Tuning a minibinder against a TIL domain-containing protein

Our target was a protein from Ditrysia, the group that includes most moths and butterflies, and it carries the cysteine-rich trypsin inhibitor-like, or TIL, domain. The site was made mostly of loops, which offered a binder both hydrophobic side chains and exposed backbone.

The target sequence was: MTYWKYILCIYLLSFVSCEEKTTANVTCGPNEYLDDCPTKCPSDYCPKYDGEDRFACNKPKICPKPACKCRFNYRRACNGTCIPTRNCPPFPCNRPNEVFNPCPPLCPTDQCSQATPTGECPPQFGNILIVLPCNPRCRCKPHYWRNNGVCVPYDQCPNIIAAQTNSTECEEYEDAAIPL

We began with this helical minibinder of 70 residues: GYEKMIEEMKDFVEKYALPPELKHFLEVLIQVLEAKVKGDEKRAKALIDSLRREFGEFPAIRELLKYLSQ

Structure prediction before any mutation:
Amino acid sequence: MTYWKYILCIYLLSFVSCEEKTTANVTCGPNEYLDDCPTKCPSDYCPKYDGEDRFACNKPKICPKPACKCRFNYRRACNGTCIPTRNCPPFPCNRPNEVFNPCPPLCPTDQCSQATPTGECPPQFGNILIVLPCNPRCRCKPHYWRNNGVCVPYDQCPNIIAAQTNSTECEEYEDAAIPL
Amino acid sequence: GYEKMIEEMKDFVEKYALPPELKHFLEVLIQVLEAKVKGDEKRAKALIDSLRREFGEFPAIRELLKYLSQ
């Protein structure tokens, strides 16, 4: 892990014991970094339920006391140690045909609109959304896709049913973009 | 297109407190998208290769970079 602004300082000043005024003597543990201006949300801890932490916090107007935070894609286990997010303990998935995925792929989403027989990312999706932190989530299990919040088999997705039949109905299926 | 995505990504990076690694990743990704908008495929490829070396251990990032390499 590198703090690119601190790497330059470390390389140039490490031998002369130069310390920045505001980052003084706090020593962070493994897989932590000193945040000069920490936020209190979202929590640093492993999520306990699906969708617990979805937002980054706004930058504070006034920086609170510097604090140690887990590095990118690390979360605190119950004992306070920063572990890789993909190693966070699973939480229950209470909807049918969902499973816990500690680090679900960016593409495809589990929506029927992006369903393929093989689960490959279709090239016509021009959505180049931000690679997010590894976010543990409840996802549709393999070969299932989400229609109106419910995970159904590939062949039961409305868009797949319509493609397999000569339908005169014009049905518009809701397609969820990857949230920002 | 990419232009709107670039604008939204820049606003996101400026507004929110982000871990340094994520901030760095997003800043380079913005440069990739900017290079693609300008048609500078040599620069885009070099930047994508750089991201692949730095962040290739993250499955979501590998998949995004595979898509951008098309």

Every structure and binding effect I describe was computed rather than measured, so any of them could be mistaken. Each candidate was built from the best design so far and compared with it.

The first candidate carried L68F, in the binder's fourth helix, where Leu68 had no consistent contact with the target. Introducing L68F was predicted to leave binding intact. The phenylalanine found no steady partner either, which probably explains the indifference, and leucine stayed.

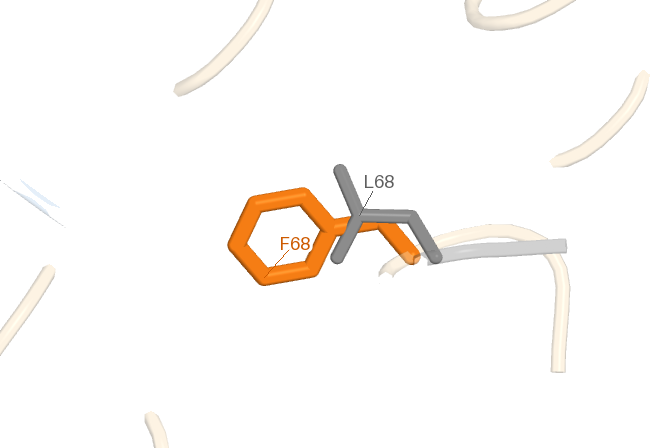
The L68F site in superimposed binders, with the old side chain gray and the new one orange; target residues, blue in these close-ups, are too distant to appear here. The close-ups each come from a single predicted structure, whose polar contacts are dashed; only those that persist from model to model count as bonds in the text.

Next came L22V, in the second helix, where Leu22 rested against the target's Phe72 and Pro133. This mutation left the design a weaker binder in the prediction. The variant could not be placed reliably on the target, so I can only suggest that valine, shorter and less suited to a helix, failed to fill that hydrophobic spot. Leucine was kept.

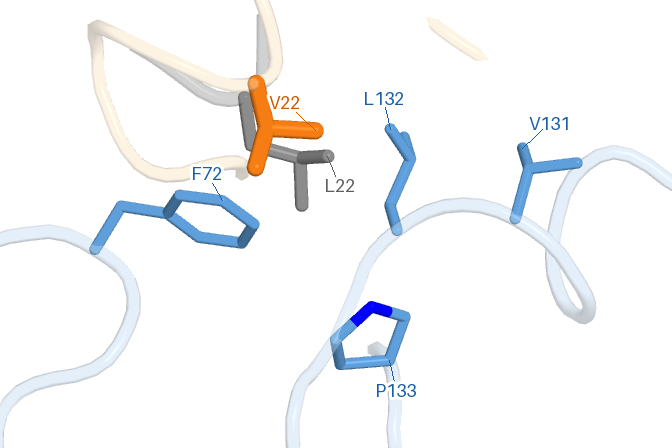
L22V beside target residues Phe72, Val131, Leu132 and Pro133.

P59D changed a proline in the fourth helix that only grazed the target's Arg86. The P59D variant was expected to keep the affinity of the starting design. You might imagine a salt bridge there, but the aspartate made no lasting contact with the target, and it was not carried forward.

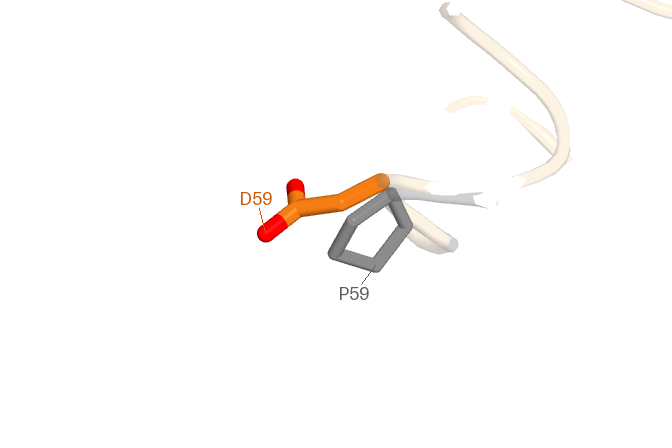
The P59D site in superimposed binders, with no target residue near enough to draw.

The following candidate paired P19I with P20V. The binder's Pro19, in a loop, touched the target's Phe72, while Pro20, opening the second helix, lay against the target's Tyr33. I'd call this pair a predicted loser for binding. No trustworthy arrangement of the complex emerged, and both prolines stayed. Their rigidity may have shaped the turn into the helix, though I can't divide the blame between the mutations.

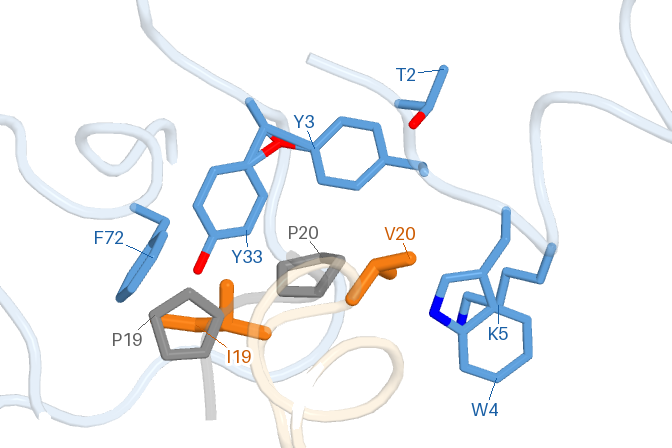
P19I and P20V overlaid on the earlier complex, with target residues including Tyr33 and Phe72.

Another pair was Y16L with I61F. The binder's loop residue Tyr16 lay along the target's Ala56, Cys57 and Asn58, and Ile61, in the fourth helix, met the target's Val131. Introducing both was predicted to lower binding, and they were dropped. The binder's placement became uncertain, leaving no contacts to interpret. Losing a broad ring at one site, crowding the other, or both could have been responsible.

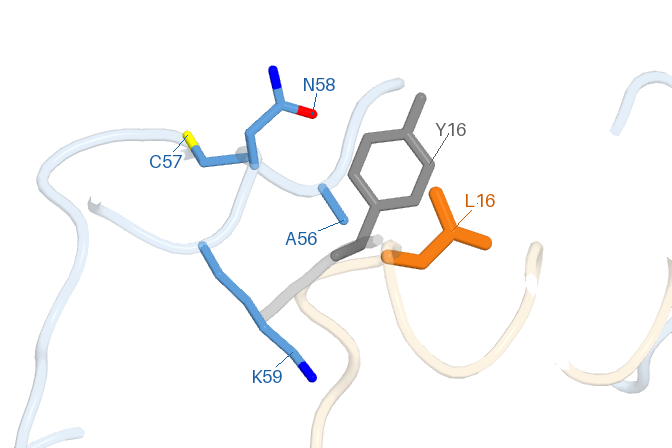
Y16L overlaid on the earlier complex, near target residues Ala56, Cys57, Asn58 and Lys59.

F12E put a charge into the first helix, where Phe12 had no regular partner on the target. It left the design a far stronger predicted binder, and this became the best design so far. Glu12 settled against the target's Leu129, and the binder's Lys15 picked up a contact with the target's Asn58. My inference is that glutamate suited this loop, since its carbon stem could touch a hydrophobic side chain while its tip could accept hydrogen bonds from exposed backbone.

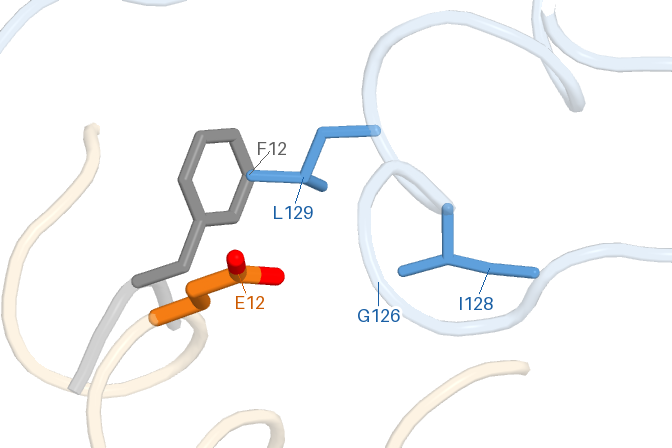
F12E with target residues Gly126, Ile128 and Leu129.

With Glu12 in place, we came to K15T, also in the first helix. Lys15 touched the target's Asn58 and shared a backbone-to-backbone hydrogen bond with the target's Lys59. The K15T variant kept about the same computed affinity and was not adopted. Threonine gave up the Asn58 contact but preserved the hydrogen bond, suggesting that the main chain did the useful work here.

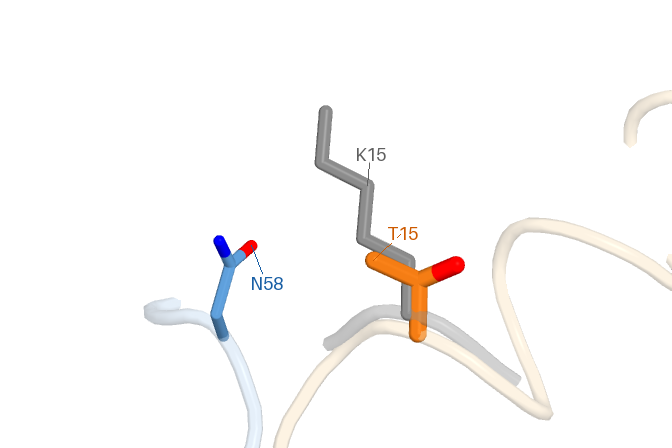
K15T next to the target's Asn58.

The next candidate combined P20V with E57W. The binder's Pro20 sat against the target's Tyr33, and its loop residue Glu57 formed a salt bridge with the target's Arg71. I'd call the combination a heavy loser for predicted binding. It gave no dependable model of the complex and was set aside. Tryptophan could not supply the charge, nor valine the proline ring, but either change might have caused the loss.

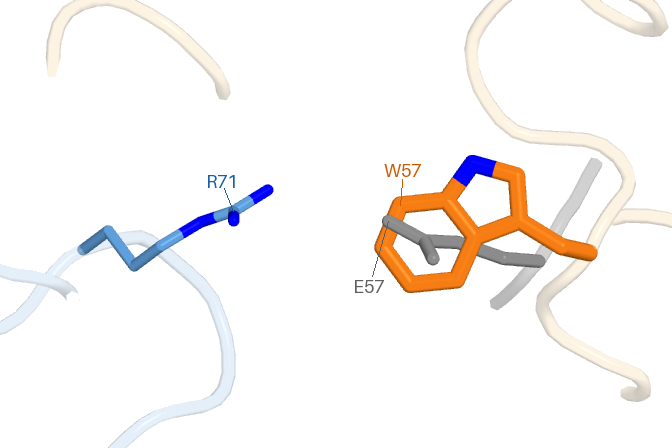
E57W overlaid on the earlier complex, beside the target's Arg71.

Then came V13L with A60K. Val13, in the first helix, just brushed the target's Lys59, and Ala60, in the fourth, touched the target's Leu132. Introducing the two was predicted to raise binding, and both were carried forward. Leu13 made a hydrogen bond through its backbone to the target's Lys59. Lys60 stretched along the target's Cys103, Pro105, Leu106 and Leu132, and hydrogen-bonded to the backbone of Pro104, Val131 and Pro133. An amine reaching a cluster of carbonyls was an attractive explanation, although this candidate could not separate the two mutations.

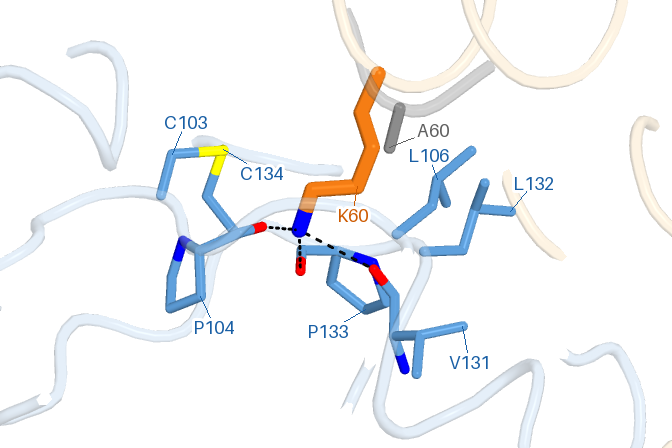
A60K among target residues Cys103, Pro104, Leu106 and Val131 through Cys134.

E21D shortened an acidic side chain in the second helix. Glu21 leaned on the target's Arg71 and Phe72, forming a salt bridge with the former and a hydrogen bond to the backbone of the latter. E21D left the design a weaker binder by prediction, so glutamate stayed. Aspartate retained both polar interactions and the Phe72 contact, but no longer packed against Arg71. The extra carbon apparently allowed a closer fit.

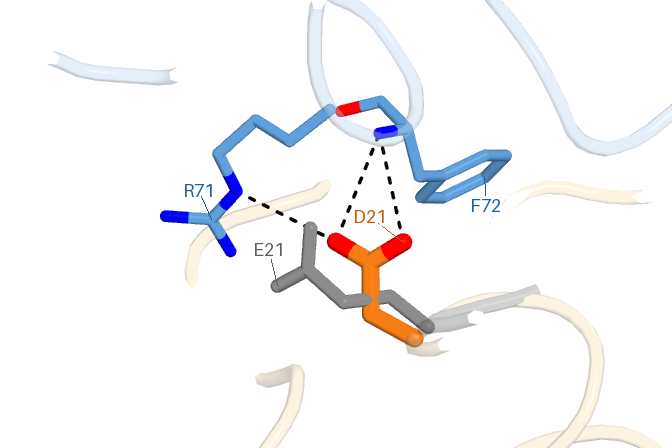
E21D with target residues Arg71 and Phe72.

L26G removed a side chain from the second helix, where Leu26 touched the target's Ile128. The L26G variant gained predicted affinity and became the best design so far. Glycine itself scarcely reached the target's Leu129. However, the binder's Met5 now met the target's Ile128, and its Met9 met both Ile128 and Leu129, while its Tyr16 let go of the target's Cys57 and Leu129. Glycine usually costs a helix some stability, but here the vacated space may have let the target loop settle against the first helix.

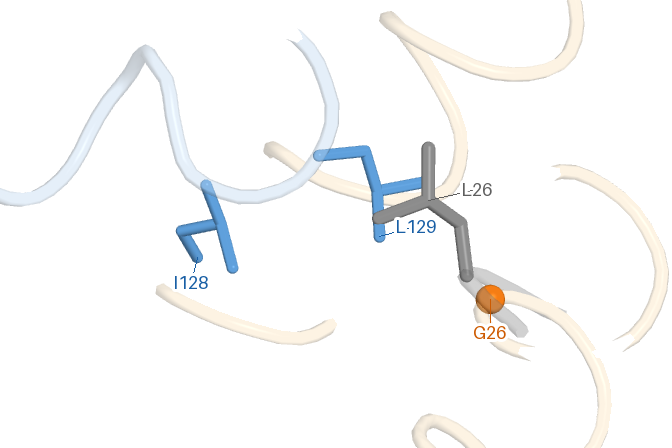
L26G near target residues Ile128 and Leu129.

K60M took us back to the fourth helix. Lys60 lay against the target's Cys103, Leu106 and Leu132, with its hydrogen bonds to the nearby backbone still in place. I'd call K60M a loser for modelled binding. Methionine touched the target's Pro105, Leu106 and Leu132 but made none of those bonds, and the binder's Met5 and Met9 lost some of their packing. This suggested that the amine mattered beyond the length of the side chain, and lysine stayed.

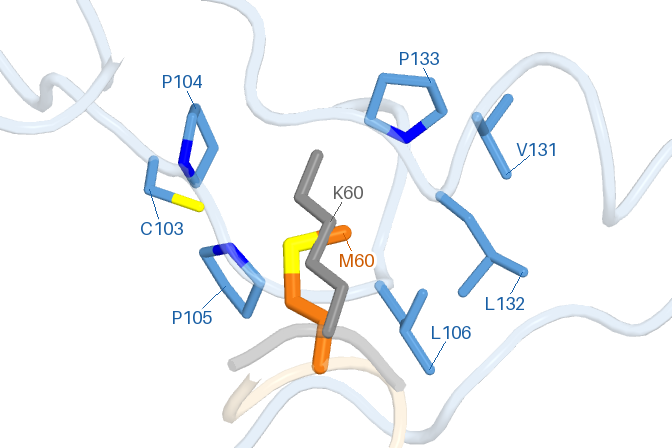
K60M with target residues Cys103 through Leu106 and Val131 through Pro133.

P20F offered an aromatic ring at the start of the second helix, where Pro20 met the target's Tyr33. Introducing P20F was predicted to lower binding sharply, and it was discarded. Phenylalanine only skimmed Tyr33. Farther away, the binder's Glu12 lost its contact with the target's Ile128 and its hydrogen bond to the Ile130 backbone, and the binder's Lys15 parted from the target's Asn58. The compact proline probably helped seat the whole binder, which would also fit both earlier candidates with valine there.

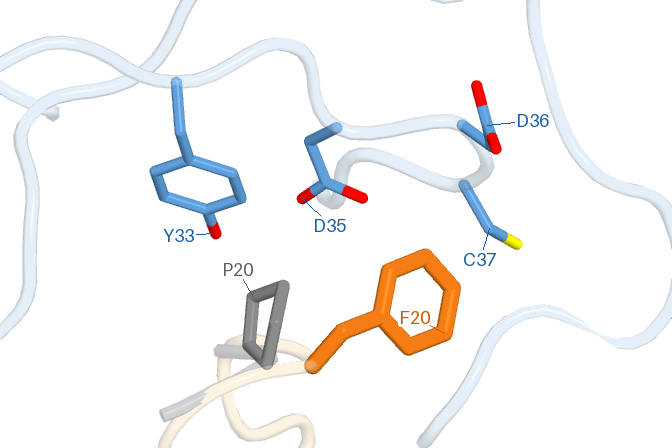
P20F with target residues Tyr33, Asp35, Asp36 and Cys37.

F25I changed a second-helix residue that rested on the target's Leu129 and Leu132. It left the design an equally good binder, as far as the prediction could tell. Isoleucine touched the target's Phe72 instead, and the salt bridge from the binder's Glu57 to the target's Arg71 disappeared. The new packing may have offset the losses, but with no clear gain, phenylalanine remained.

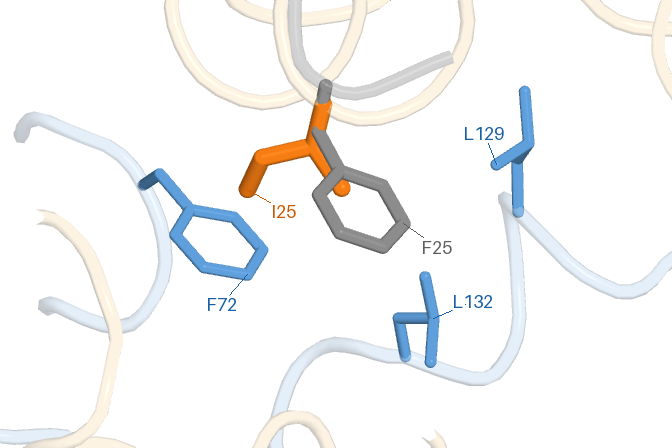
F25I among target residues Phe72, Leu129 and Leu132.

K15S revisited the first-helix lysine that touched the target's Asn58 and bonded to the backbone of its Lys59. The K15S variant was expected to keep the affinity of the best design so far, and lysine stayed. Like threonine, serine lost the Asn58 contact and held the backbone bond, again implying that the side chain contributed little.

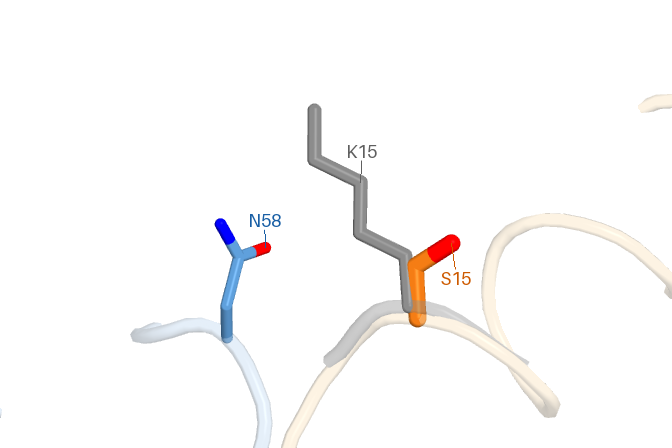
K15S next to the target's Asn58.

The best design overall therefore carried F12E, V13L, L26G and A60K, and was predicted to bind far better than the starting design, with a confidently modelled interface.

Its sequence was: GYEKMIEEMKDELEKYALPPELKHFGEVLIQVLEAKVKGDEKRAKALIDSLRREFGEFPKIRELLKYLSQ

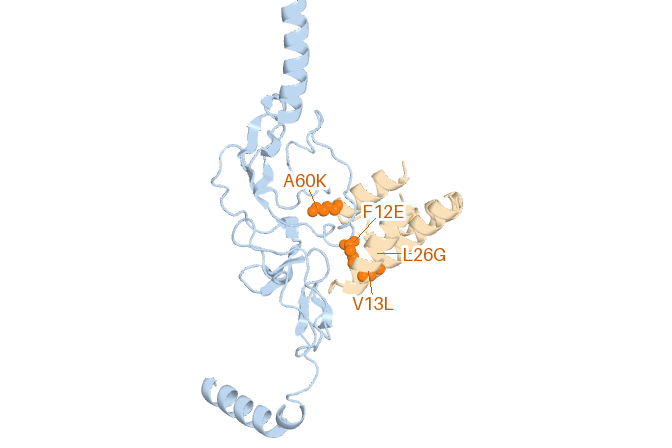
The whole final complex, with the target pale blue, the binder pale orange and the side chains changed from the start shown as orange spheres.

So what did this target want? Along its loop from Asn127 to Ile130, the predictions favored glutamate at binder position 12, which in the final model hydrogen-bonded to the backbone of the target's Ile128, Leu129 and Ile130. They also favored room at position 26, with the binder's Met5 and Met9 supplying hydrophobic contact. At position 60 they preferred a lysine able to reach backbone carbonyls, while the contribution of its companion, Leu13, remained unresolved.

Around the target's Tyr33, Arg71 and Phe72, the predictions favored proline at binder position 20, glutamate at 21 and leucine at 22. Positions 15, 25, 59 and 68 tolerated the substitutions tried. The changes to avoid, on this computed evidence, were replacing the binder's Pro20, shortening Glu21 or Leu22, and removing the amine of Lys60, with caution also due for the mutations at 16, 19, 57 and 61, which were tried only in pairs.